Engineer: The target is the protein component of ribonuclease P from Gammaproteobacteria: MARGKHWQVIAKPLKASKPRLGLAISKKVHRLAVDRNRFKRVARETFRLQQQHLDNWDFVVMARKSKPVKNPVLSAELLDLFKKVTKK

The starting design is a 93-residue minibinder: NSLIDAHLKIANGIVDNLQSRVDEIISKIEDKGEELQYHQIDAFFAVSKGFEYLFSVLPEYAEEIEDIRSRANESFIDLFEEVDGYEKYLASQ

Computed backbone of the complex, before any changes:
Amino acid sequence: MARGKHWQVIAKPLKASKPRLGLAISKKVHRLAVDRNRFKRVARETFRLQQQHLDNWDFVVMARKSKPVKNPVLSAELLDLFKKVTKK
Amino acid sequence: NSLIDAHLKIANGIVDNLQSRVDEIISKIEDKGEELQYHQIDAFFAVSKGFEYLFSVLPEYAEEIEDIRSRANESFIDLFEEVDGYEKYLASQ
Repeated sequence: MARGKHWQVIAKPLKASKPRLGLAISKKVHRLAVDRNRFKRVARETFRLQQQHLDNWDFVVMARKSKPVKNPVLSAELLDLFKKVTKK
Repeated sequence: NSLIDAHLKIANGIVDNLQSRVDEIISKIEDKGEELQYHQIDAFFAVSKGFEYLFSVLPEYAEEIEDIRSRANESFIDLFEEVDGYEKYLASQ
């Protein structure tokens, strides 16, 4: 599992199949549906832009309790975590 | 009515059964946290597909289905964190 300030990510290597993104955003972490949906949208967009480099992996992305930040900060952290969790 | 109730009961039973089975697996596995994490990821995607199907066939019960899905989500998050902690503990031995 790779952990950041706003996200945590787990991954499973696949043989020869398209990557999948799973989103497990806790109501305990983000009580408001609008906040959970914002995190889901950021995660989907970040994954979509990096799919070429994420081939043969399944991901589950979770949120962590943290201070509010803007979308580019969330996206940059998640991208780094995708890279960290796939190095192995 | 009764058919709809049966589907919702099955979905609740799936969540409860998954919780029990993963707890049992964790208690028995002492040295393979990474392998267990891969099984949990597979289970998460399989359950998510099941909920997508339920939403498609019972849209009028979307609130009830979402409540069950949310509880399953919390359970998966707890299990992912538990297995990660165990894996890190083993790596530190």

Where does it sit?

Analyst: Two binder helices lie across the target's strands, covering Ile10, Gly22, Ala24, Val60 and Met62, with basic side chains around the rim. All structures and binding effects here come from computation, not measurement.

Engineer: The first round swaps F45N and E74K. Binder Phe45 rests on the target's Arg20, Leu21, Gly22 and Asp58, while Glu74 hydrogen-bonds to its Ser26 and Lys27 backbone.

Analyst: The pair is predicted to be severely damaging, leaving no reliable pose. Lost nonpolar surface or added positive charge beside target lysines could be responsible.

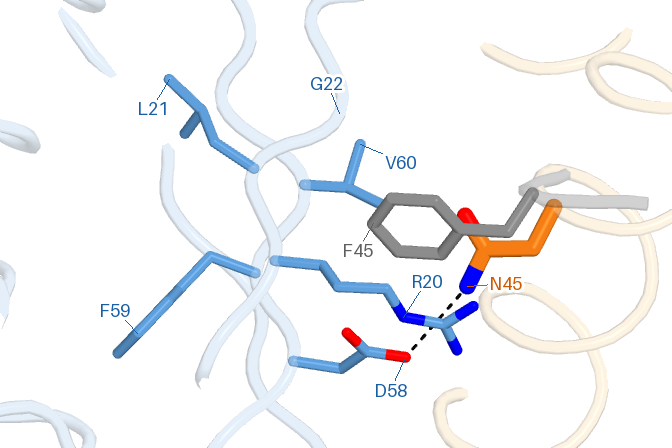
F45N near target Arg20, Gly22 and Asp58, with the old side chain gray, the new orange and target residues blue. These views use one predicted model apiece and draw its polar contacts as dashes; some don't hold up in repeat predictions, and the text doesn't count them.

Engineer: What about E30L, F45L and R71K? Only Phe45 has steady target contacts.

Analyst: These are predicted to be tolerated, so the incumbent stays. Leu45 keeps the target's Arg20 and Asp58, apparently enough for a smaller hydrophobe. Binder Asp42 gains a salt bridge to target Arg20.

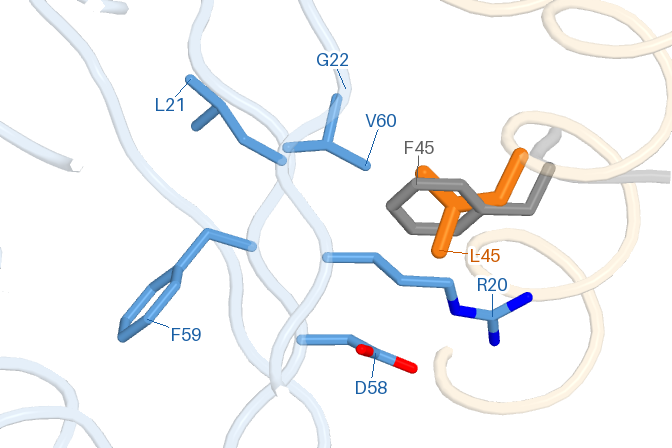
F45L beside target Arg20 and Asp58.

Engineer: And F45L with I65L and G85A, both at positions without target contacts?

Analyst: That is predicted to be damaging. Leu45 packs as before, but binder Phe80 loses target Val60, and binder Glu81 its hydrogen bond to target Gln8. The companion swaps may shift the second helix.

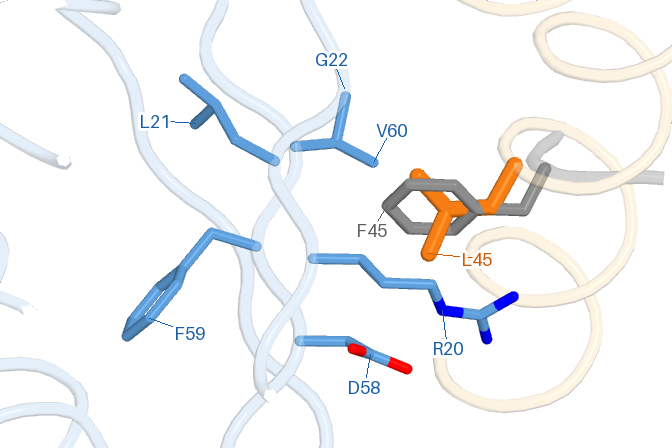
F45L with target Arg20, Gly22 and Asp58.

Engineer: Next, F45L joins F44H. Binder Phe44 covers the target's Gly22, Ala24 and Val60.

Analyst: The combination is predicted to be tolerated, without displacing the incumbent. His44 keeps those contacts and hydrogen-bonds to the target's Leu23 backbone, perhaps offsetting its greater polarity.

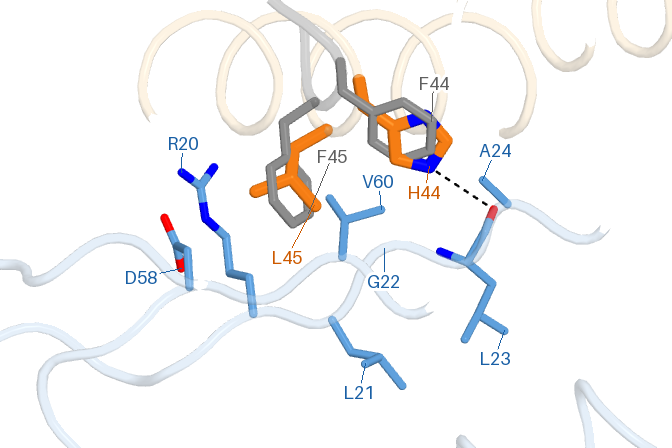
F45L and F44H near target Arg20, Leu23 and Val60.

Engineer: Then E81Y and K88W? Binder Glu81 hydrogen-bonds to target Gln8, and Lys88 lies near the like-charged target Arg3.

Analyst: Heavy damage is predicted, with no dependable placement. Two bulky rings may crowd this polar edge, outweighing any relief from repulsion.

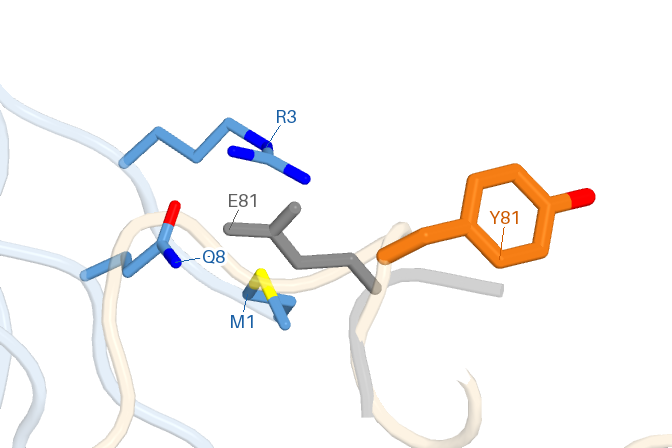
E81Y on the earlier pose, near target Met1, Arg3 and Gln8.

Engineer: Consider I41F, E74S and I77S. Binder Ile41 touches the target's Ile10, Ala11, Lys12 and Val60; Glu74 its Ser26 and Lys27; Ile77 its Ala24, Ser26 and Met62.

Analyst: This set is predicted to be very damaging, and no convincing complex forms. Phenylalanine may overfill one spot while the serines strip packing from another.

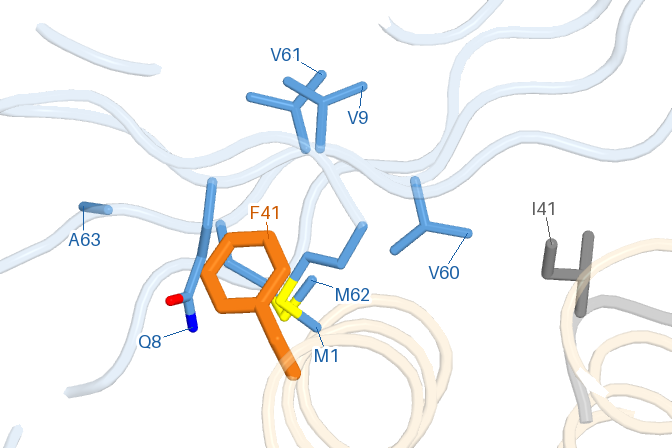
I41F on the earlier pose, with target Gln8, Val60 and Met62.

Engineer: How about E30L, F45L and E87K? Again, only Phe45 contacts the target.

Analyst: They are predicted to be advantageous, and all three enter the incumbent. Leu45 packs on target Arg20 and Asp58, binder Asp42 pairs with that arginine, and binder Phe44 reaches target Leu23. Round two shows the same gains, so contacts don't explain the difference, which lies in having E87K instead of R71K.

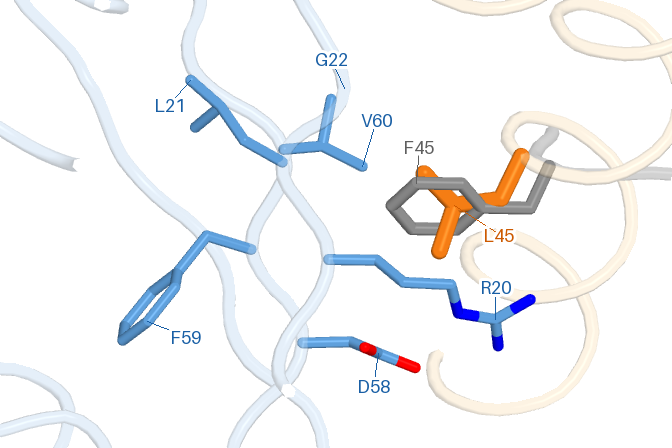
F45L against target Arg20 and Asp58.

Engineer: Now Y38F, D42Y and D84Q. Binder Tyr38 lies on the target's Lys12 and Pro13, Asp42 pairs with its Lys12 and Arg20, and Asp84 with its Arg3.

Analyst: The prediction is strongly damaging, with no trustworthy pose. Removing two acids that complement the basic rim is a plausible cause.

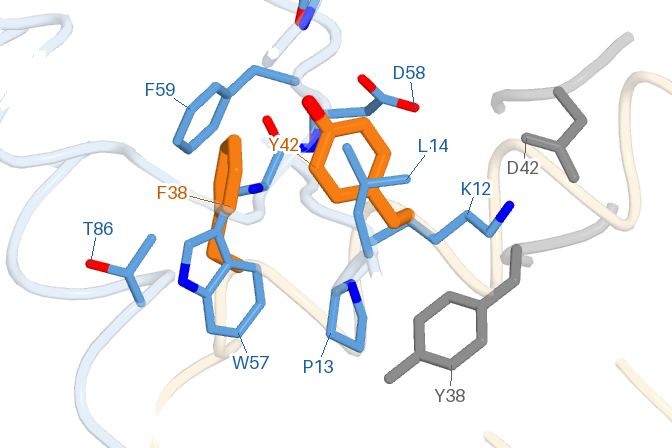
D42Y and Y38F on the earlier pose, near target Lys12, Pro13 and Arg20.

Engineer: What of E52D and F55Y? Neither old residue steadily touches the target.

Analyst: Both are carried forward, as the pair is predicted to be advantageous. The new residues make no contact either, but binder Lys88 hydrogen-bonds to the target's Met1 backbone, and binder Arg69 no longer sits near target Lys40. Any effect is presumably indirect.

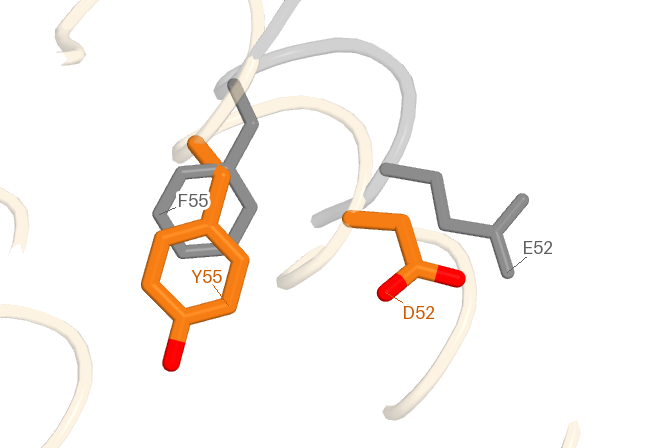
E52D and F55Y, with no target residue close enough to draw.

Engineer: Take I10V with F44H. The binder's Ile10 has no target contact; its Phe44 now covers the target's Gly22, Leu23, Ala24 and Val60.

Analyst: Against this incumbent, that is predicted to be damaging. His44 bonds to the target's Leu23 backbone, but binder Gln37 loses target Ile10 and binder Phe80 loses target Val60. The surrounding packing seems to rearrange.

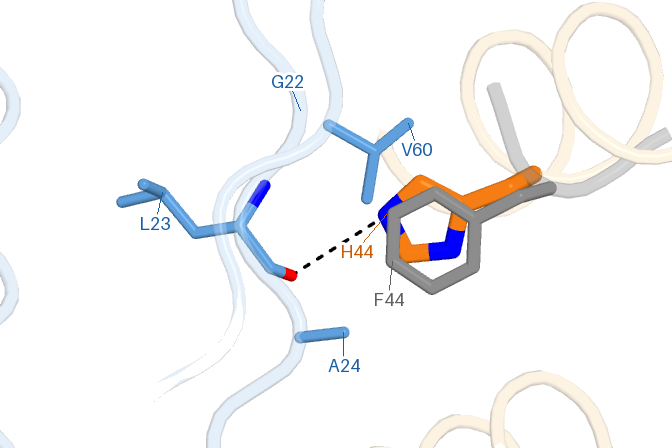
F44H facing target Gly22, Leu23, Ala24 and Val60.

Engineer: And N1S, I65L and R69E, all currently without target contacts?

Analyst: A damaging effect is predicted. The replacements stay out of contact, yet binder Phe80 leaves the target's Val60 and Met62. I65L appears in two damaging rounds and may disturb the helix packing, though it is never isolated.

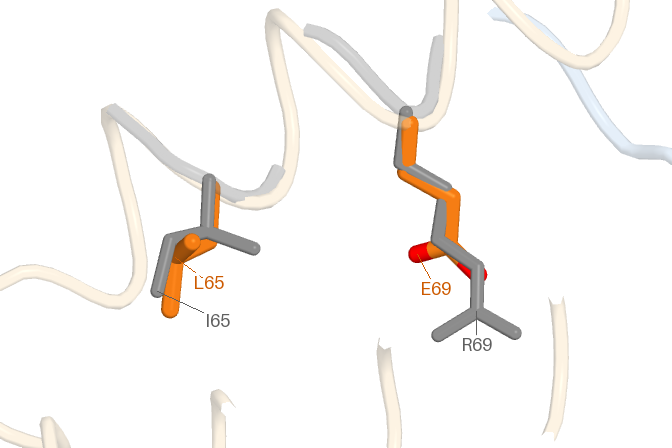
R69E and I65L, with no target residue near enough to draw.

Engineer: Next are I41K and D84A. Binder Ile41 sits between the target's Ile10, Lys12 and Val60, and Asp84 holds its Met1 and Arg3.

Analyst: These are predicted to be severely damaging, and the pose becomes uncertain. Lysine would probably bury a charge beside target Lys12, while alanine cannot form a salt bridge.

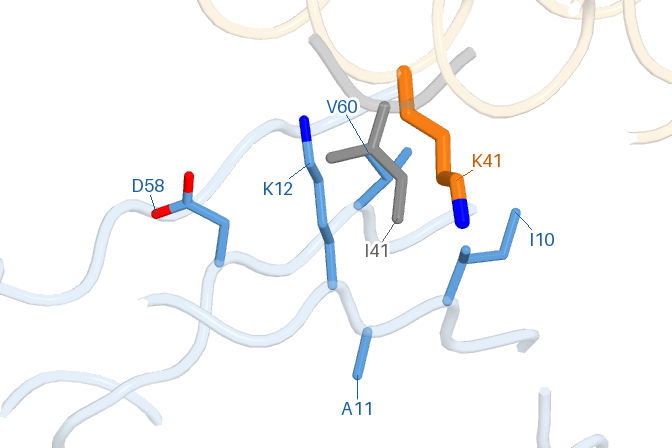
I41K among target Ile10, Lys12 and Val60.

Engineer: What about Q40M with F44H? Binder Gln40 has no steady contact, and Phe44 lies on the target's strands.

Analyst: Damaging, the predictions say. Met40 adds no contact. His44 bonds to target Leu23 but loses target Gly22, suggesting poorer coverage of that flat patch.

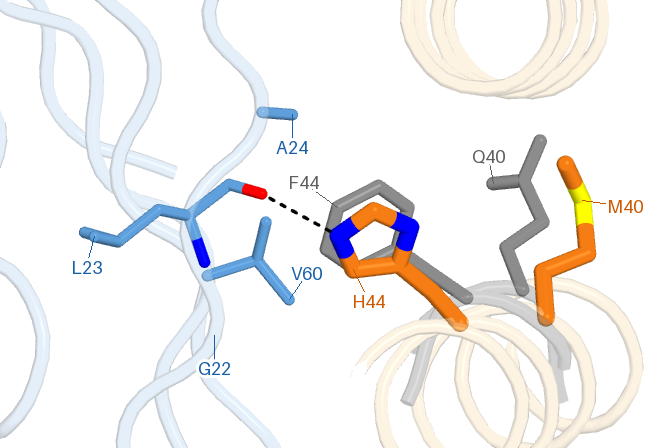
Q40M and F44H near target Gly22, Ala24 and Val60.

Engineer: Suppose F44H comes with H39K and R71K, at two noncontacting positions?

Analyst: That too is predicted to be damaging. Neither lysine engages the target, His44 again misses target Gly22, and binder Ile41 loses target Ala11. The central packing apparently loosens.

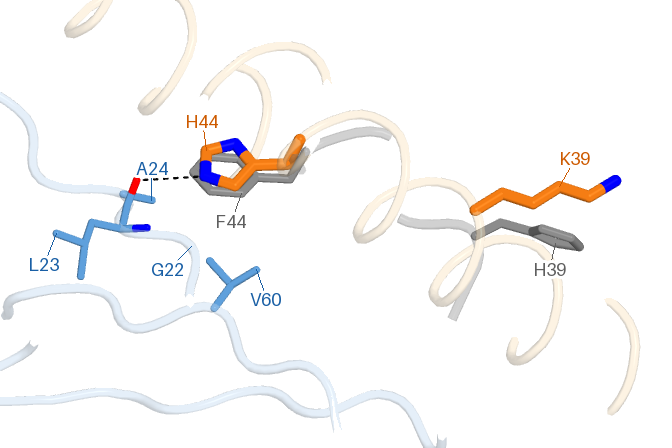
H39K and F44H, with target Gly22, Leu23 and Val60.

Engineer: And F44H with I68L, where Ile68 touches no target residue?

Analyst: The predicted effect is damaging. His44 keeps its backbone bond, while binder Phe76 takes over target Val60 from Phe80. With such varied partners, histidine is the likely liability in this incumbent, despite being tolerated in round four.

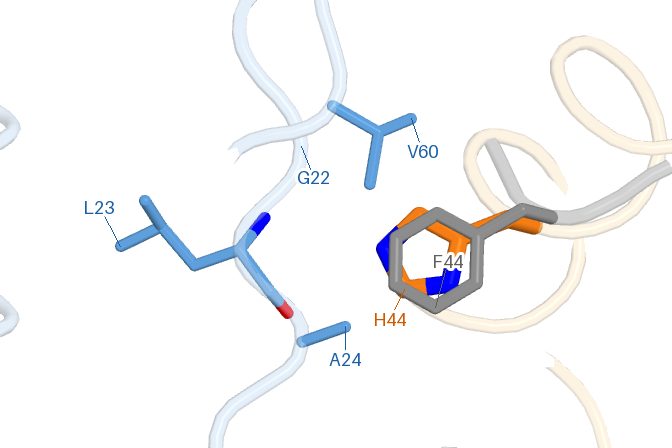
F44H over target Leu23, Ala24 and Val60.

Engineer: Then F44Y, E66L and D84S? Besides Phe44's strand packing, binder Glu66 pairs with target Arg36, and Asp84 with target Arg3.

Analyst: Together they are predicted to be damaging. Tyr44 retains the packing and bonds to the target's Leu23 backbone, but Leu66 loses contact and Ser84 only grazes the target. The lost salt bridges may matter more than the ring.

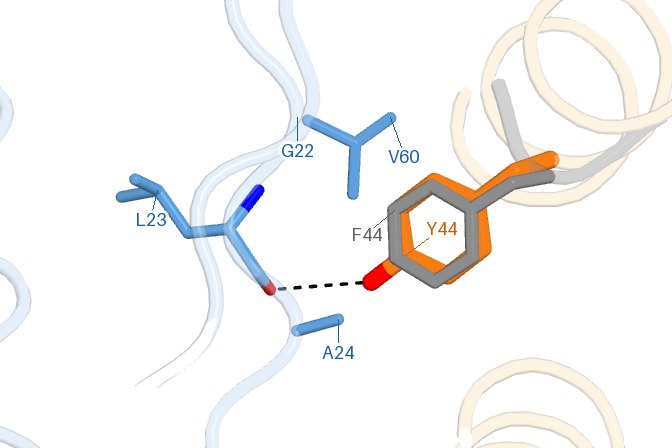
F44Y beside target Gly22, Leu23, Ala24 and Val60.

Engineer: How do F44L, E74D and D84E fare? Phe44 covers the same patch, Glu74 rests on the target's Ser26 and Lys28, and Asp84 holds its Met1 and Arg3.

Analyst: They are predicted to be highly damaging. Leu44 reaches only the target's Gly22 and Val60, Asp74 hydrogen-bonds to its Ser26, and Glu84 merely brushes its Met1. Shape and reach seem to matter even when charge is conserved.

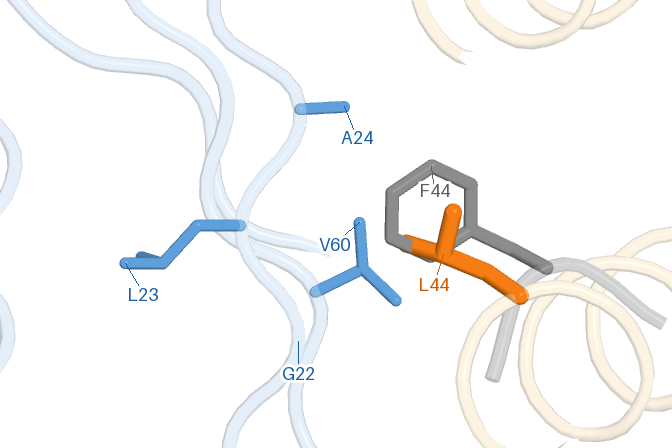
F44L near target Gly22, Ala24 and Val60.

Engineer: Which design comes out best overall?

Analyst: The round nine incumbent, carrying E30L, F45L, E52D, F55Y and E87K, with a confidently predicted interface: NSLIDAHLKIANGIVDNLQSRVDEIISKILDKGEELQYHQIDAFLAVSKGFDYLYSVLPEYAEEIEDIRSRANESFIDLFEEVDGYKKYLASQ

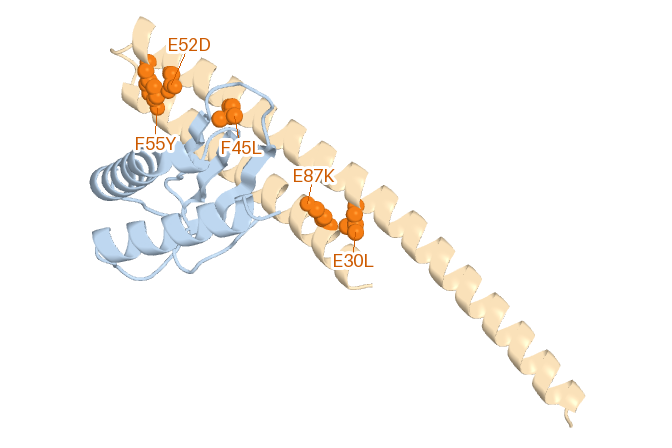
The final complex, target pale blue and binder pale orange, with side chains changed from the start as orange spheres.

Engineer: What does this target want from a binder?

Analyst: The predictions favor a hydrophobic center: binder Ile41, Phe44, Ile77 and Phe80 over the target's Ile10, Ala24, Val60 and Met62, with Leu45 sufficient alongside. Around it they favor binder acids facing target bases: Asp42 with Lys12 and Arg20, Glu66 with Arg36, Asp67 with Lys27, and Asp84 with Arg3. Binder Glu74 and Glu81 meet the target's Ser26 and Gln8.

They disfavor charged or polar swaps in the center, losing the broad ring at binder position 44, and replacing the rim acids, particularly Asp84. Every round combines swaps, so these individual preferences remain inferences.